Editing an antibody Fv against 5-carboxymethyl-2-hydroxymuconate Delta-isomerase

The surface that the binder covers is mostly helical, with adjoining loops, and mixes charged side chains with small nonpolar patches. It belongs to the target, 5-carboxymethyl-2-hydroxymuconate Delta-isomerase from Burkholderiaceae. No design here has been made or assayed, and every structure and binding effect is a prediction.

Target sequence: MPHLVIAYAQAIESEVNIAHLVDAVHQGAVDSGLFPDGYDIKTRALAYQHVRMGDTQDTFIHVTVRLLSGRNDEQKSKLTLGIVQHIRALAPRVSCVTAEAVDMNRAAYSKDVVHN

Starting heavy and light chains: VH: EVQLLESGGGLVQPGGSLRLSCAASGFTFDDFLMSWVRQAPGKGLEWVSAISLTGSSTYYADSVKGRFTISRDNSKNTLYLQMNSLRAEDTAVYYCAKLDQAKLYWGQGTLVTVSS VL: DIQMTQSPSSLSASVGDRVTITCRASQSIGYNLNWYQQKPGKAPKLLIYAADRLESGVPSRFSGSGSGTDFTLTISSLQPEDFATYYCQQNSLGTSFTFGQGTKVEIK

This is the structural model for those sequences.
């Protein structure tokens, strides 16, 4: 049950369609092959209004993938690289694009899902 | 230096099949999405297909869905295009392309001629 | 599906001329627009990416502009090696591409 959490500098909204960014990040996770049919990939984005990138006017997009433990470093590397590639296709002018995969403790994760 | 070397083109009859290969070197092949783009003689460029880093997701232009299959063998640094049920309108130079940060980097192309 | 329409389909120009080629997208694509140059018998070569960013090694006489739906490639002073066909390309969906039909620039 992965959660894809997109943080971005609000300034990029003038050049990046955020709905398309959410779809791109979601597709990057799908393309990894780590989340087969029946997984609920949950993708969201939040703008950061106040940003400092060292001493520059650089912008950013950062994705945290929170996933249940069990994948190895190679699988996580391909996941995060795929996400970055999908983002960069939509956001060629954003200075800094990064992604990380962070394991969630299975014993500390709970869900309740209702399908309509 | 990035090098993409297509092969497998030739003359084939309508309804026939052909498999194109693209040998990649000068970059880490399995870190990039790959694509096929074609150009009919004297005509413009037409996107054909794309494949994710691991090969788990594939994408096709409507004109080739159900007839063409893109695949990759990351252990051999090779991209493939299996073309079935070929038609005269599939006659084109087929380019292998690396997708890097929204940019396409192209191979030399291989000619496919579909004619009786 | 996003359609890309280039204008003109062809043009004739002399060395030293300023050349302008336009590309219109059927819906907004932000800055996700690249320009390629193709000479006869050769693969396309990237000139401009992200609407206005010059690819490394491309002469500064090439420039791009625009956003949303309307884009322009400009060659400020046409050189003999610039006689070629030029294509715009969008990538707003990340994995599928659409190209304009091309603009052939010929010697007058």
């Amino acid at each position: 049950m992965p959660h894809l959490v997109i943080a971005y500098a609000q300034a990029i909204e003038s050049e990046v369609n955020i709905a398309h960014l959410v779809d791109a990040v979601h597709q990057g996770a799908v393309d990894s092959g780590l989340f087969p049919d029946g997984y609920d990939i949950k993708t969201r984005a939040l703008a950061y209004q106040h940003v400092r990138m060292g001493d520059t006017q650089d912008t950013f997009i950062h994705v945290t993938v929170r996933l249940l433990s069990g994948r190895n470093d190679e699988q996580k590397s391909k996941l995060t690289l795929g996400i970055v590639q999908h983002i960069r296709a939509l956001a060629p002018r954003v200075s800094c694009v990064t992604a990380e995969a962070v394991d969630m403790n299975r014993a500390a994760y709970s869900k309740d899902v209702v399908h309509n | 230096e990035v090098q993409l070397l297509e092969s497998g083109g030739g003359l084939v009859q309508p309804g026939g099949s052909l498999r194109l290969s693209c040998a990649a070197s000068g970059f880490t092949f399995d870190d990039f999405l790959m694509s096929w783009v074609r150009q009919a003689p004297g005509k413009g460029l037409e996107w054909v297909s794309a494949i994710s880093l691991t090969g788990s997701s594939t994408y096709y232009a409507d004109s080739v869905k159900g007839r063409f299959t893109i695949s990759r063998d990351n252990s051999k640094n090779t991209l493939y295009l299996q073309m079935n049920s070929l038609r005269a309108e599939d006659t084109a130079v087929y380019y292998c392309a690396k997708l890097d940060q929204a940019k396409l980097y192209w191979g030399q192309g291989t000619l496919v001629t579909v004619s009786s | 599906d996003i359609q890309m329409t280039q204008s003109p389909s062809s043009l004739s120009a002399s060395v030293g001329d300023r050349v302008t080629i336009t590309c219109r997208a059927s819906q907004s694509i932000g800055y996700n627009l690249n320009w390629y140059q193709q000479k006869p018998g050769k693969a396309p070569k990237l000139l401009i990416y992200a609407a206005d960013r010059l690819e490394s090694g491309v002469p500064s006489r090439f420039s791009g502009s625009g956003s949303g739906t309307d884009f322009t490639l400009t060659i400020s002073s046409l050189q003999p090696e610039d006689f070629a066909t030029y294509y715009c390309q969008q990538n707003s969906l990340g994995t599928s591409f659409t190209f304009g039909q091309g603009t052939k620039v010929e010697i007058k």

Numbering runs sequentially along each chain and follows no antibody scheme. Binder residues are called heavy or light. At the start, heavy CDR-H1 lies against target Lys78, Leu81 and Gln85, CDR-H2 gathers around target Asp31, and CDR-H3 rests on target Arg88 and Ala89. The light chain covers target Glu15, Pro92 and Arg93. Each trial makes one edit to the parent sequence, meaning the best design so far.

Trial 1. For binding to the target, changing heavy serine 56 to alanine in CDR-H2 is predicted to be beneficial. The serine hydrogen-bonds to the backbone of target Asp31, whereas the alanine only grazes the stretch from target Val30 to Gly33. Heavy Ser52 now makes a hydrogen bond to that same backbone, so the hydroxyl at position 56 appears dispensable. The edit is carried forward.

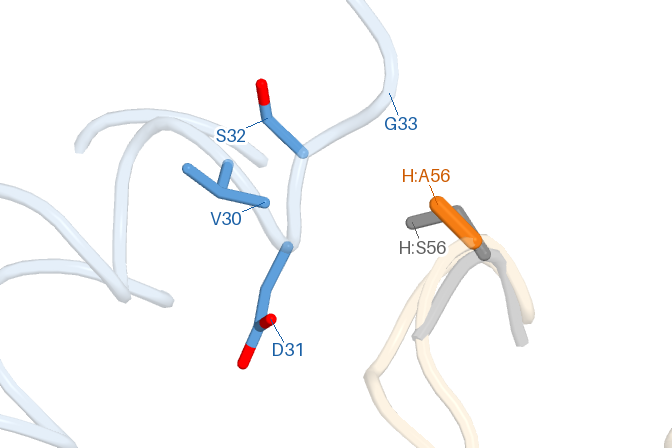
Heavy serine 56 to alanine beside target Val30, Asp31, Ser32 and Gly33, with the old side chain gray, the new one orange and target residues blue. Each close-up shows one of several predicted models, with close polar atoms joined by dashes; the text goes by what most predictions agree on, which may be fewer bonds.

Trial 2. Changing light asparagine 32 to tryptophan in CDR-L1 greatly weakens predicted binding to the target. The asparagine hydrogen-bonds to the backbone of target Ala89 and sits against target Pro92. With tryptophan, the complex cannot be modelled with confidence, so its contacts are unknown. The indole is plausibly too bulky for a position this close to the target's main chain. The parent sequence stays.

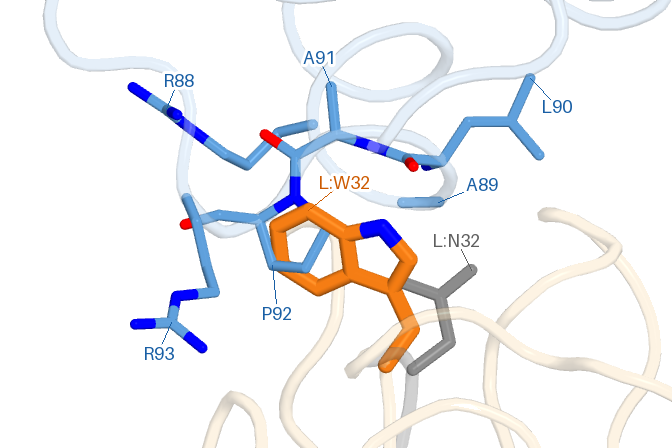
Light asparagine 32 to tryptophan, laid onto the parent sequence's pose, with target Arg88, Ala89, Leu90, Ala91, Pro92 and Arg93.

Trial 3. The variant changing light asparagine 32 to serine looks, in the prediction, like a far better binder than the parent sequence. Serine keeps the hydrogen bond to the backbone of target Ala89 and gives up the contact with target Pro92. A shorter polar side chain probably makes this bond with less crowding where the target's helix ends. The edit is kept.

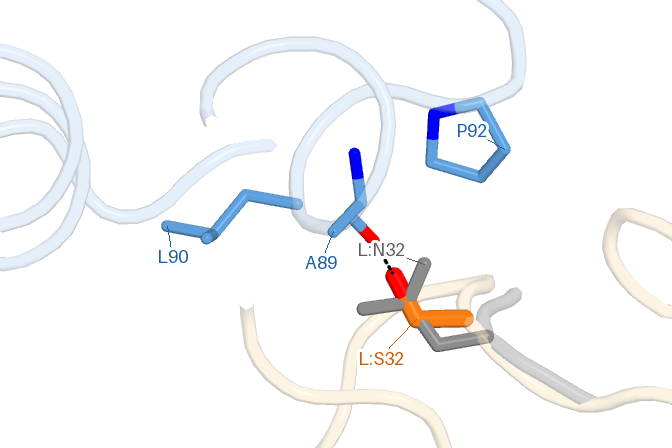
Light asparagine 32 to serine, with target Ala89, Leu90 and Pro92.

Trial 4. With light serine 92 changed to tyrosine in CDR-L3, computed affinity improves over the parent sequence. The serine hardly reaches target Ala89, but the tyrosine lies against target His20 and Leu90 and hydrogen-bonds to the histidine. Elsewhere, heavy Asp30 loses its backbone hydrogen bond to target Lys78, and heavy Gln101 and Ala102 ease away from target Arg88 and Ala89. The ring's new contacts seem to outweigh these losses, and the tyrosine joins the parent sequence.

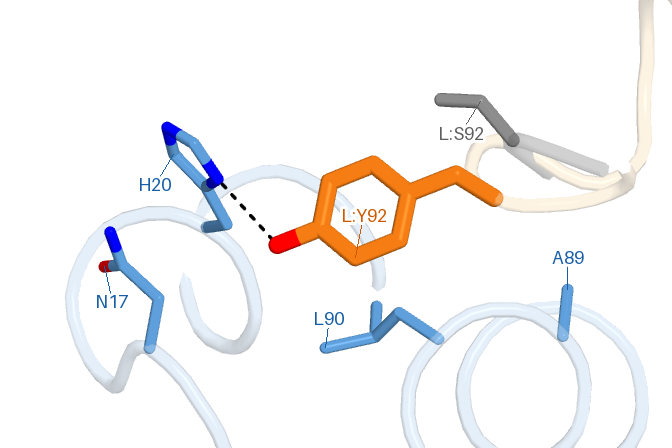
Light serine 92 to tyrosine, with target Asn17, His20, Ala89 and Leu90.

Trial 5. Changing light aspartate 52 to glutamine in CDR-L2 leaves the binder's predicted hold on the target much looser. The aspartate only brushes target Arg93 in the parent sequence, although the two form a salt bridge in the starting design. The variant yields no reliable model of the complex. Charge may matter more than close contact here, since the edit removes an acid from a spot where light Arg53 and target Arg93 bring positive charges together. Aspartate is retained.

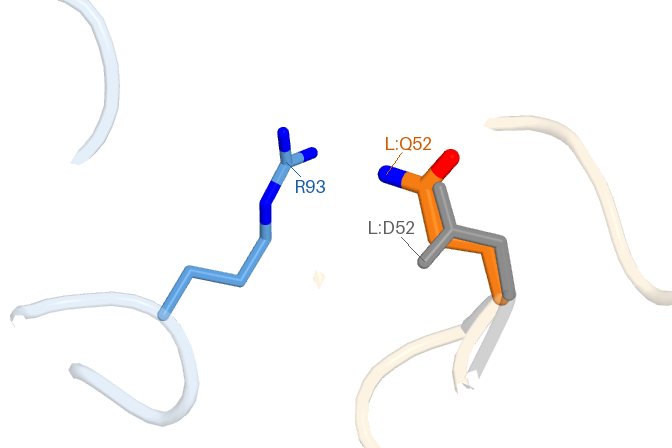
Light aspartate 52 to glutamine, laid onto the parent sequence's pose, with target Arg93.

Trial 6. Changing heavy serine 57 to proline in CDR-H2 weakens modelled binding. Proline still rests against target Asp31 but cannot donate the serine's hydrogen bond to it. Heavy Ser52 also loses its hydrogen bond and packing with that residue, and heavy Tyr59 loses its bond to target Gln27. The rigid ring likely disturbs the loop's polar network, a cost not repaid by the return of the salt bridge between light Asp52 and target Arg93. The edit is dropped.

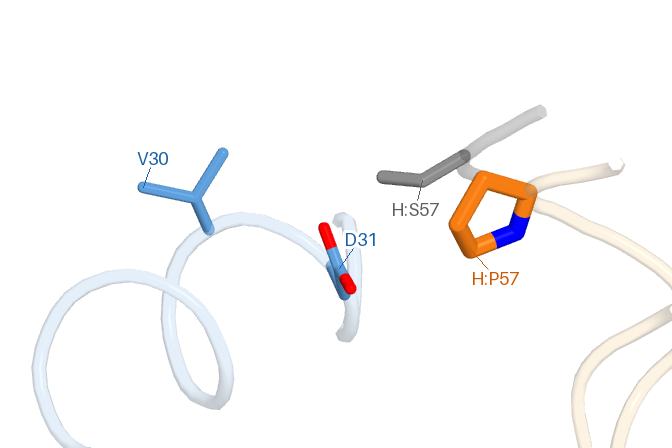
Heavy serine 57 to proline, with target Val30 and Asp31.

Trial 7. For binding to the target, changing light tyrosine 92 to asparagine is predicted to be harmful. The tyrosine's hydrogen bond to target His20 and its packing against His20 and Leu90 disappear, and asparagine finds no lasting partner. Heavy Ala102 settles back on target Ala89 and light Asp52 pairs with target Arg93, but these gains apparently cannot replace the ring. The parent sequence is unchanged.

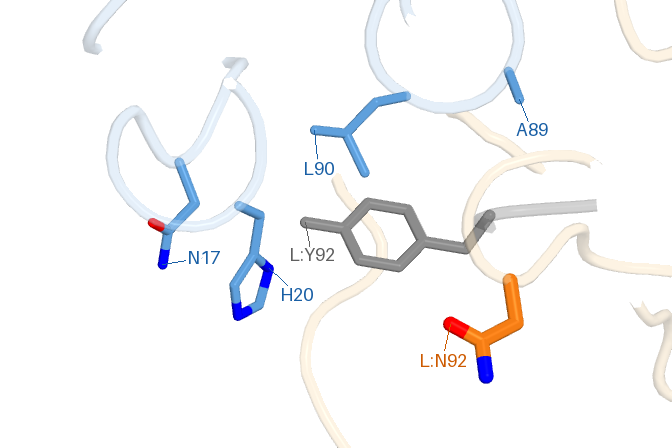
Light tyrosine 92 to asparagine, with target Asn17, His20, Ala89 and Leu90.

Trial 8. Changing light serine 32 to valine is expected to weaken binding to the target sharply. Valine trades the hydrogen bond to the backbone of target Ala89 for nonpolar contact with target Ala89 and Leu90. The decline comes even though heavy Gln101 regains contact with target Arg88 and light Asp52 bridges to target Arg93. Taken with the asparagine and tryptophan results, this suggests that the position needs both small size and a hydrogen-bonding group. Serine stays.

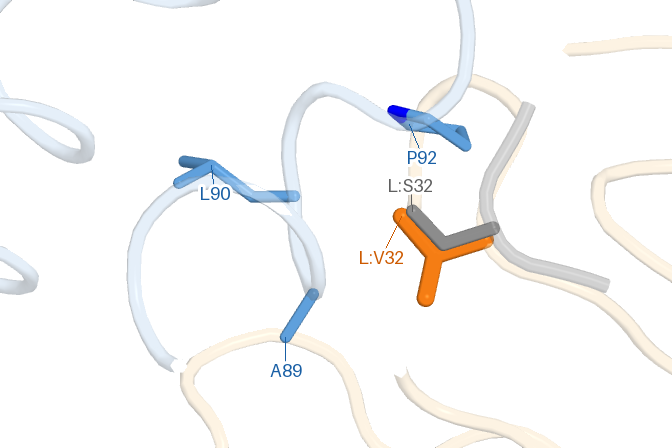
Light serine 32 to valine, with target Ala89, Leu90 and Pro92.

Trial 9. The variant changing heavy aspartate 30 to leucine in CDR-H1 is predicted to bind neither better nor worse than the parent sequence. The aspartate forms a salt bridge with target Lys78 but also sits near the like charge of target Glu74. Leucine keeps only the packing against the lysine, so the lost attraction and the relieved repulsion may roughly cancel. The edit is not taken up.

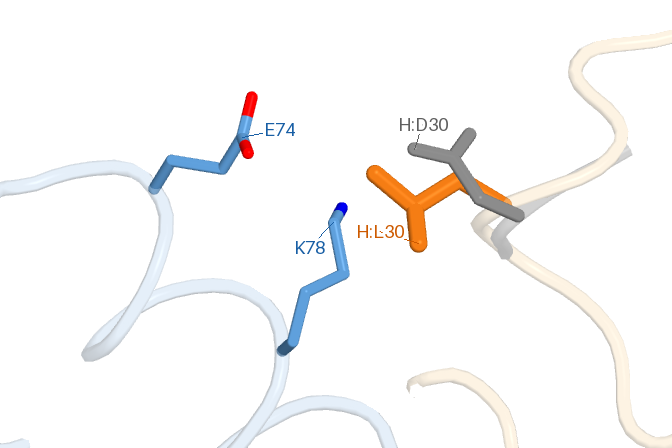
Heavy aspartate 30 to leucine, with target Glu74 and Lys78.

Trial 10. With heavy aspartate 31 changed to histidine in CDR-H1, computed affinity is on par with the parent sequence. The salt bridge to target Lys78 goes, while the contact with target Leu81 and the backbone hydrogen bond to target Gln85 persist. Heavy Leu53 gains packing against the lysine, which may compensate, as may the remaining salt bridge from heavy Asp30. The parent sequence stands.

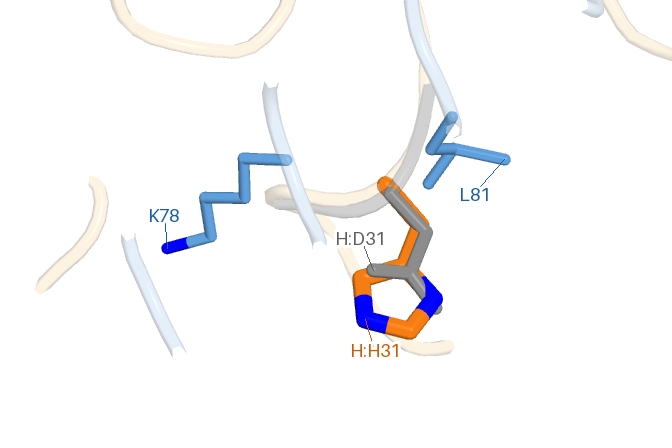
Heavy aspartate 31 to histidine, with target Lys78 and Leu81.

Trial 11. Changing heavy leucine 33 to valine in CDR-H1 leaves the predicted hold on the target about as it is. Both side chains only skim target Gln85, so shortening this one probably removes little from the interface. Leucine remains.

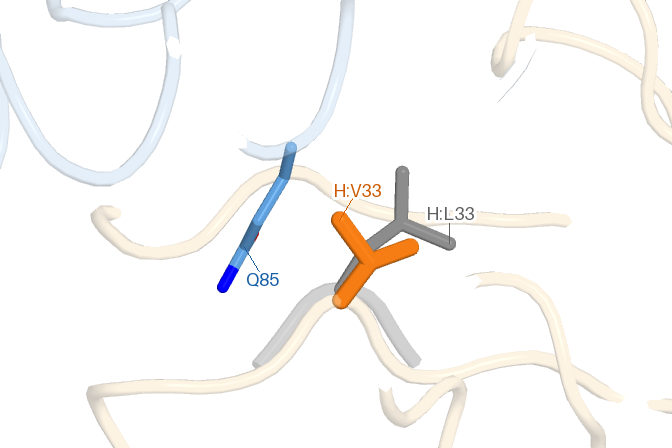
Heavy leucine 33 to valine, with target Gln85.

Trial 12. Changing light tyrosine 92 to aspartate weakens predicted binding. The short acid scarcely touches target His20 and Leu90 and does not reproduce the tyrosine's hydrogen bond. Heavy Asp30 regains its backbone bond to target Lys78, heavy Ala102 its contact with target Ala89, and light Asp52 its salt bridge to target Arg93. As with serine and asparagine, a small polar residue seems to lack the reach and surface this patch needs. Tyrosine is retained.

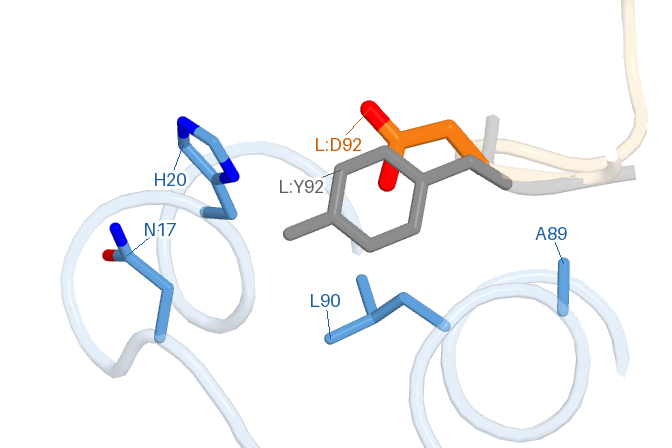
Light tyrosine 92 to aspartate, with target Asn17, His20, Ala89 and Leu90.

Trial 13. For binding to the target, changing heavy glutamine 101 to lysine in CDR-H3 is predicted to be inconsequential. Either residue makes only glancing contact with target Arg88. A lysine could repel that arginine, but the flexible side chains presumably have room to stay apart. The edit is set aside.

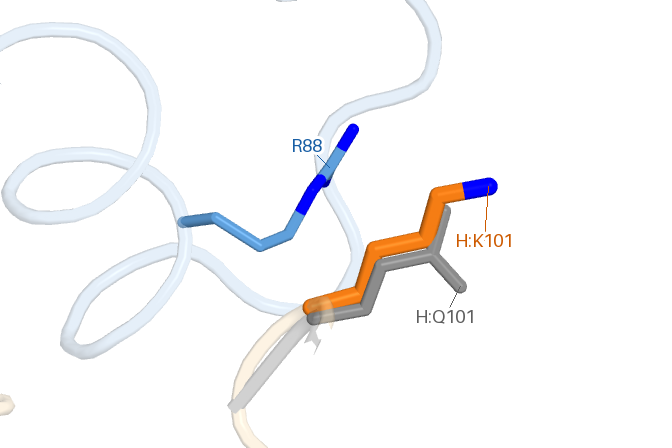
Heavy glutamine 101 to lysine, with target Arg88.

Trial 14. Changing light tyrosine 31 to tryptophan in CDR-L1 leaves modelled binding to the target essentially unchanged. Both rings lie against target Glu15 and Arg93. The tyrosine's hydrogen bond to Arg93 is lost, while light Arg53 gains one to the backbone of target Pro92. The site appears to accept a larger ring without rewarding it, and the parent sequence carries on.

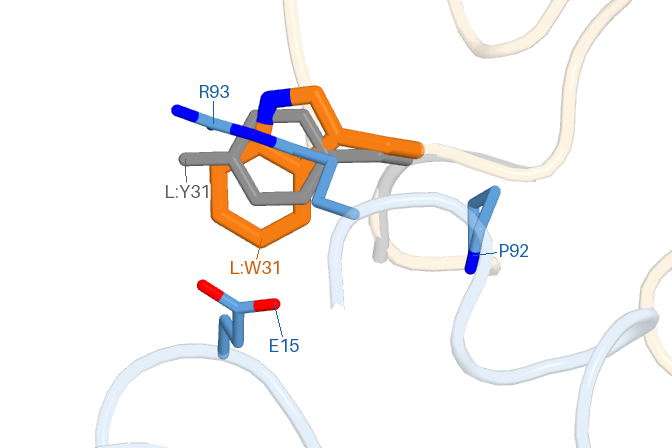
Light tyrosine 31 to tryptophan, with target Glu15, Pro92 and Arg93.

Trial 15. The variant changing light tyrosine 31 to phenylalanine looks, by computation, like about as good a binder as the parent sequence. Phenylalanine preserves the packing against target Glu15 and Arg93, and this time nothing replaces the hydrogen bond to Arg93. The hydroxyl therefore seems to add little to what the ring provides. Tyrosine stays.

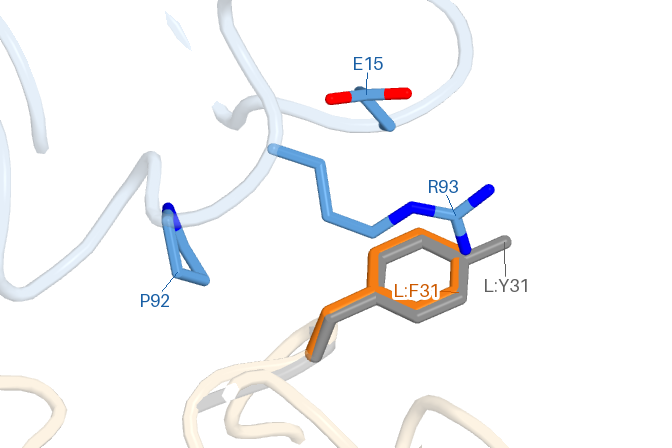
Light tyrosine 31 to phenylalanine, with target Glu15, Pro92 and Arg93.

Trial 16. With light asparagine 91 changed to glutamate in CDR-L3, computed affinity declines relative to the parent sequence. Both residues are only marginally in touch with target Ala89, and the contacts do not explain the result. A longer, charged side chain may fit poorly among the binder's own loops. The edit is discarded.

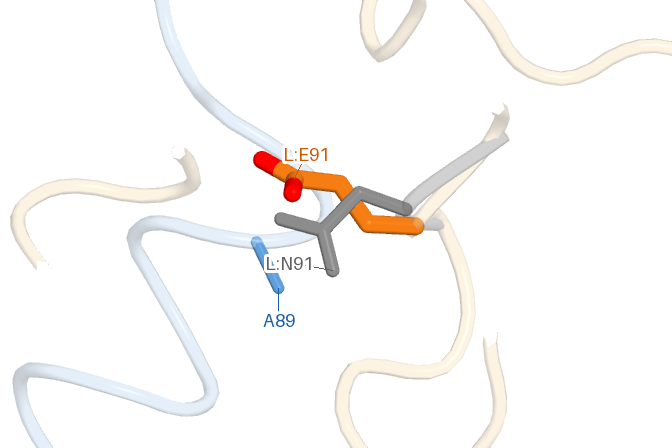
Light asparagine 91 to glutamate, with target Ala89.

Trial 17. Changing light asparagine 91 to glycine leaves the predicted hold on the target tighter. Glycine, too, barely meets target Ala89, and the differences appear in the heavy chain. Heavy Leu33 now rests against target Gln85, heavy Asp100 hydrogen-bonds to it, and heavy Leu53 contacts target Gly82, while heavy Asp31 loses its backbone bond to Gln85. Removing the side chain may let neighbouring loops settle onto the target's helix, which would also fit the decline with glutamate. The edit is carried forward.

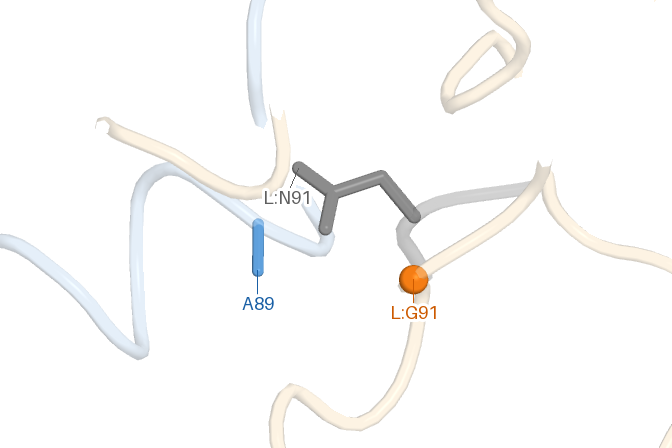
Light asparagine 91 to glycine, with target Ala89.

Trial 18. Changing light aspartate 52 to leucine severely weakens predicted binding. In this parent sequence the aspartate forms a salt bridge with target Arg93, which leucine cannot make, and the variant has no dependable placement on the target. A polar and a nonpolar neutral replacement both fare badly, pointing to the negative charge as the likely requirement. Aspartate remains.

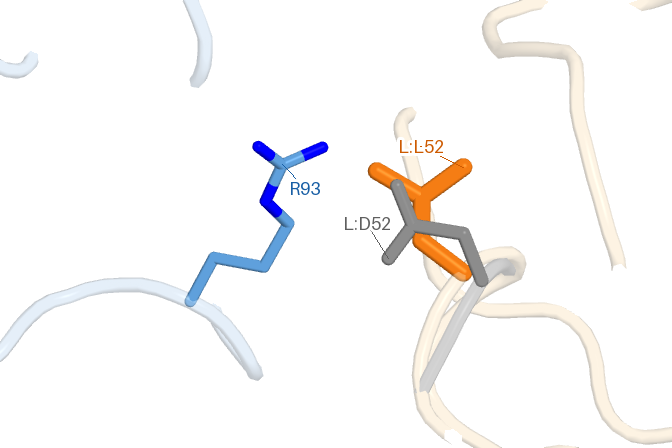
Light aspartate 52 to leucine, laid onto the parent sequence's pose, with target Arg93.

The best design overall is the one from trial 17. It combines heavy serine 56 to alanine, light asparagine 32 to serine, light serine 92 to tyrosine and light asparagine 91 to glycine. It is predicted to bind far better than the starting design, and its interface is modelled with confidence.

Final heavy and light chains: VH: EVQLLESGGGLVQPGGSLRLSCAASGFTFDDFLMSWVRQAPGKGLEWVSAISLTGASTYYADSVKGRFTISRDNSKNTLYLQMNSLRAEDTAVYYCAKLDQAKLYWGQGTLVTVSS VL: DIQMTQSPSSLSASVGDRVTITCRASQSIGYSLNWYQQKPGKAPKLLIYAADRLESGVPSRFSGSGSGTDFTLTISSLQPEDFATYYCQQGYLGTSFTFGQGTKVEIK

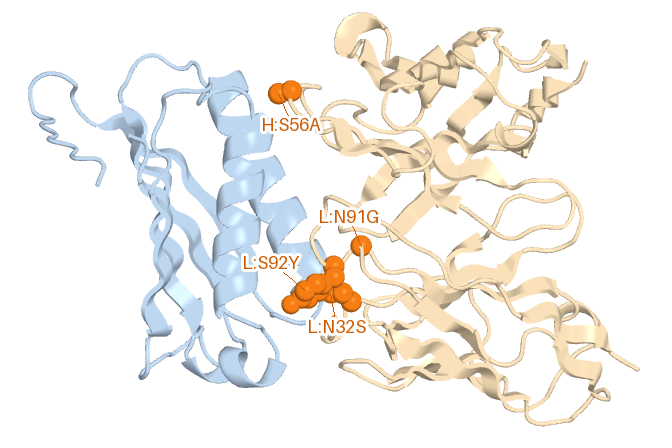
The whole final complex, with the target pale blue, the binder pale orange and the side chains that differ from the start as orange spheres.

The predictions favor a binder fitted closely around target Ala89 to Arg93. Light position 32 does best with a small hydrogen-bond donor, and its serine bonds to the backbone of both target Ala89 and Leu90 in the final design. Light position 52 favors an acid facing target Arg93. Light position 92 favors tyrosine, which reaches target His20 and Leu90, and glycine is preferred beside it at light position 91. Any of the three aromatic rings tried serves at light position 31.

On the heavy side, the predictions favor keeping the hydroxyl-bearing Ser52, Thr54, Ser57 and Tyr59 around target Asp31, with alanine at heavy position 56. Heavy positions 30, 31, 33 and 101 each tolerate the one replacement tried, and either salt bridge to target Lys78 can be given up singly. The choices to avoid, by these predictions, are bulky or nonpolar residues at light 32, neutral residues at light 52, short polar residues at light 92, glutamate at light 91 and proline at heavy 57.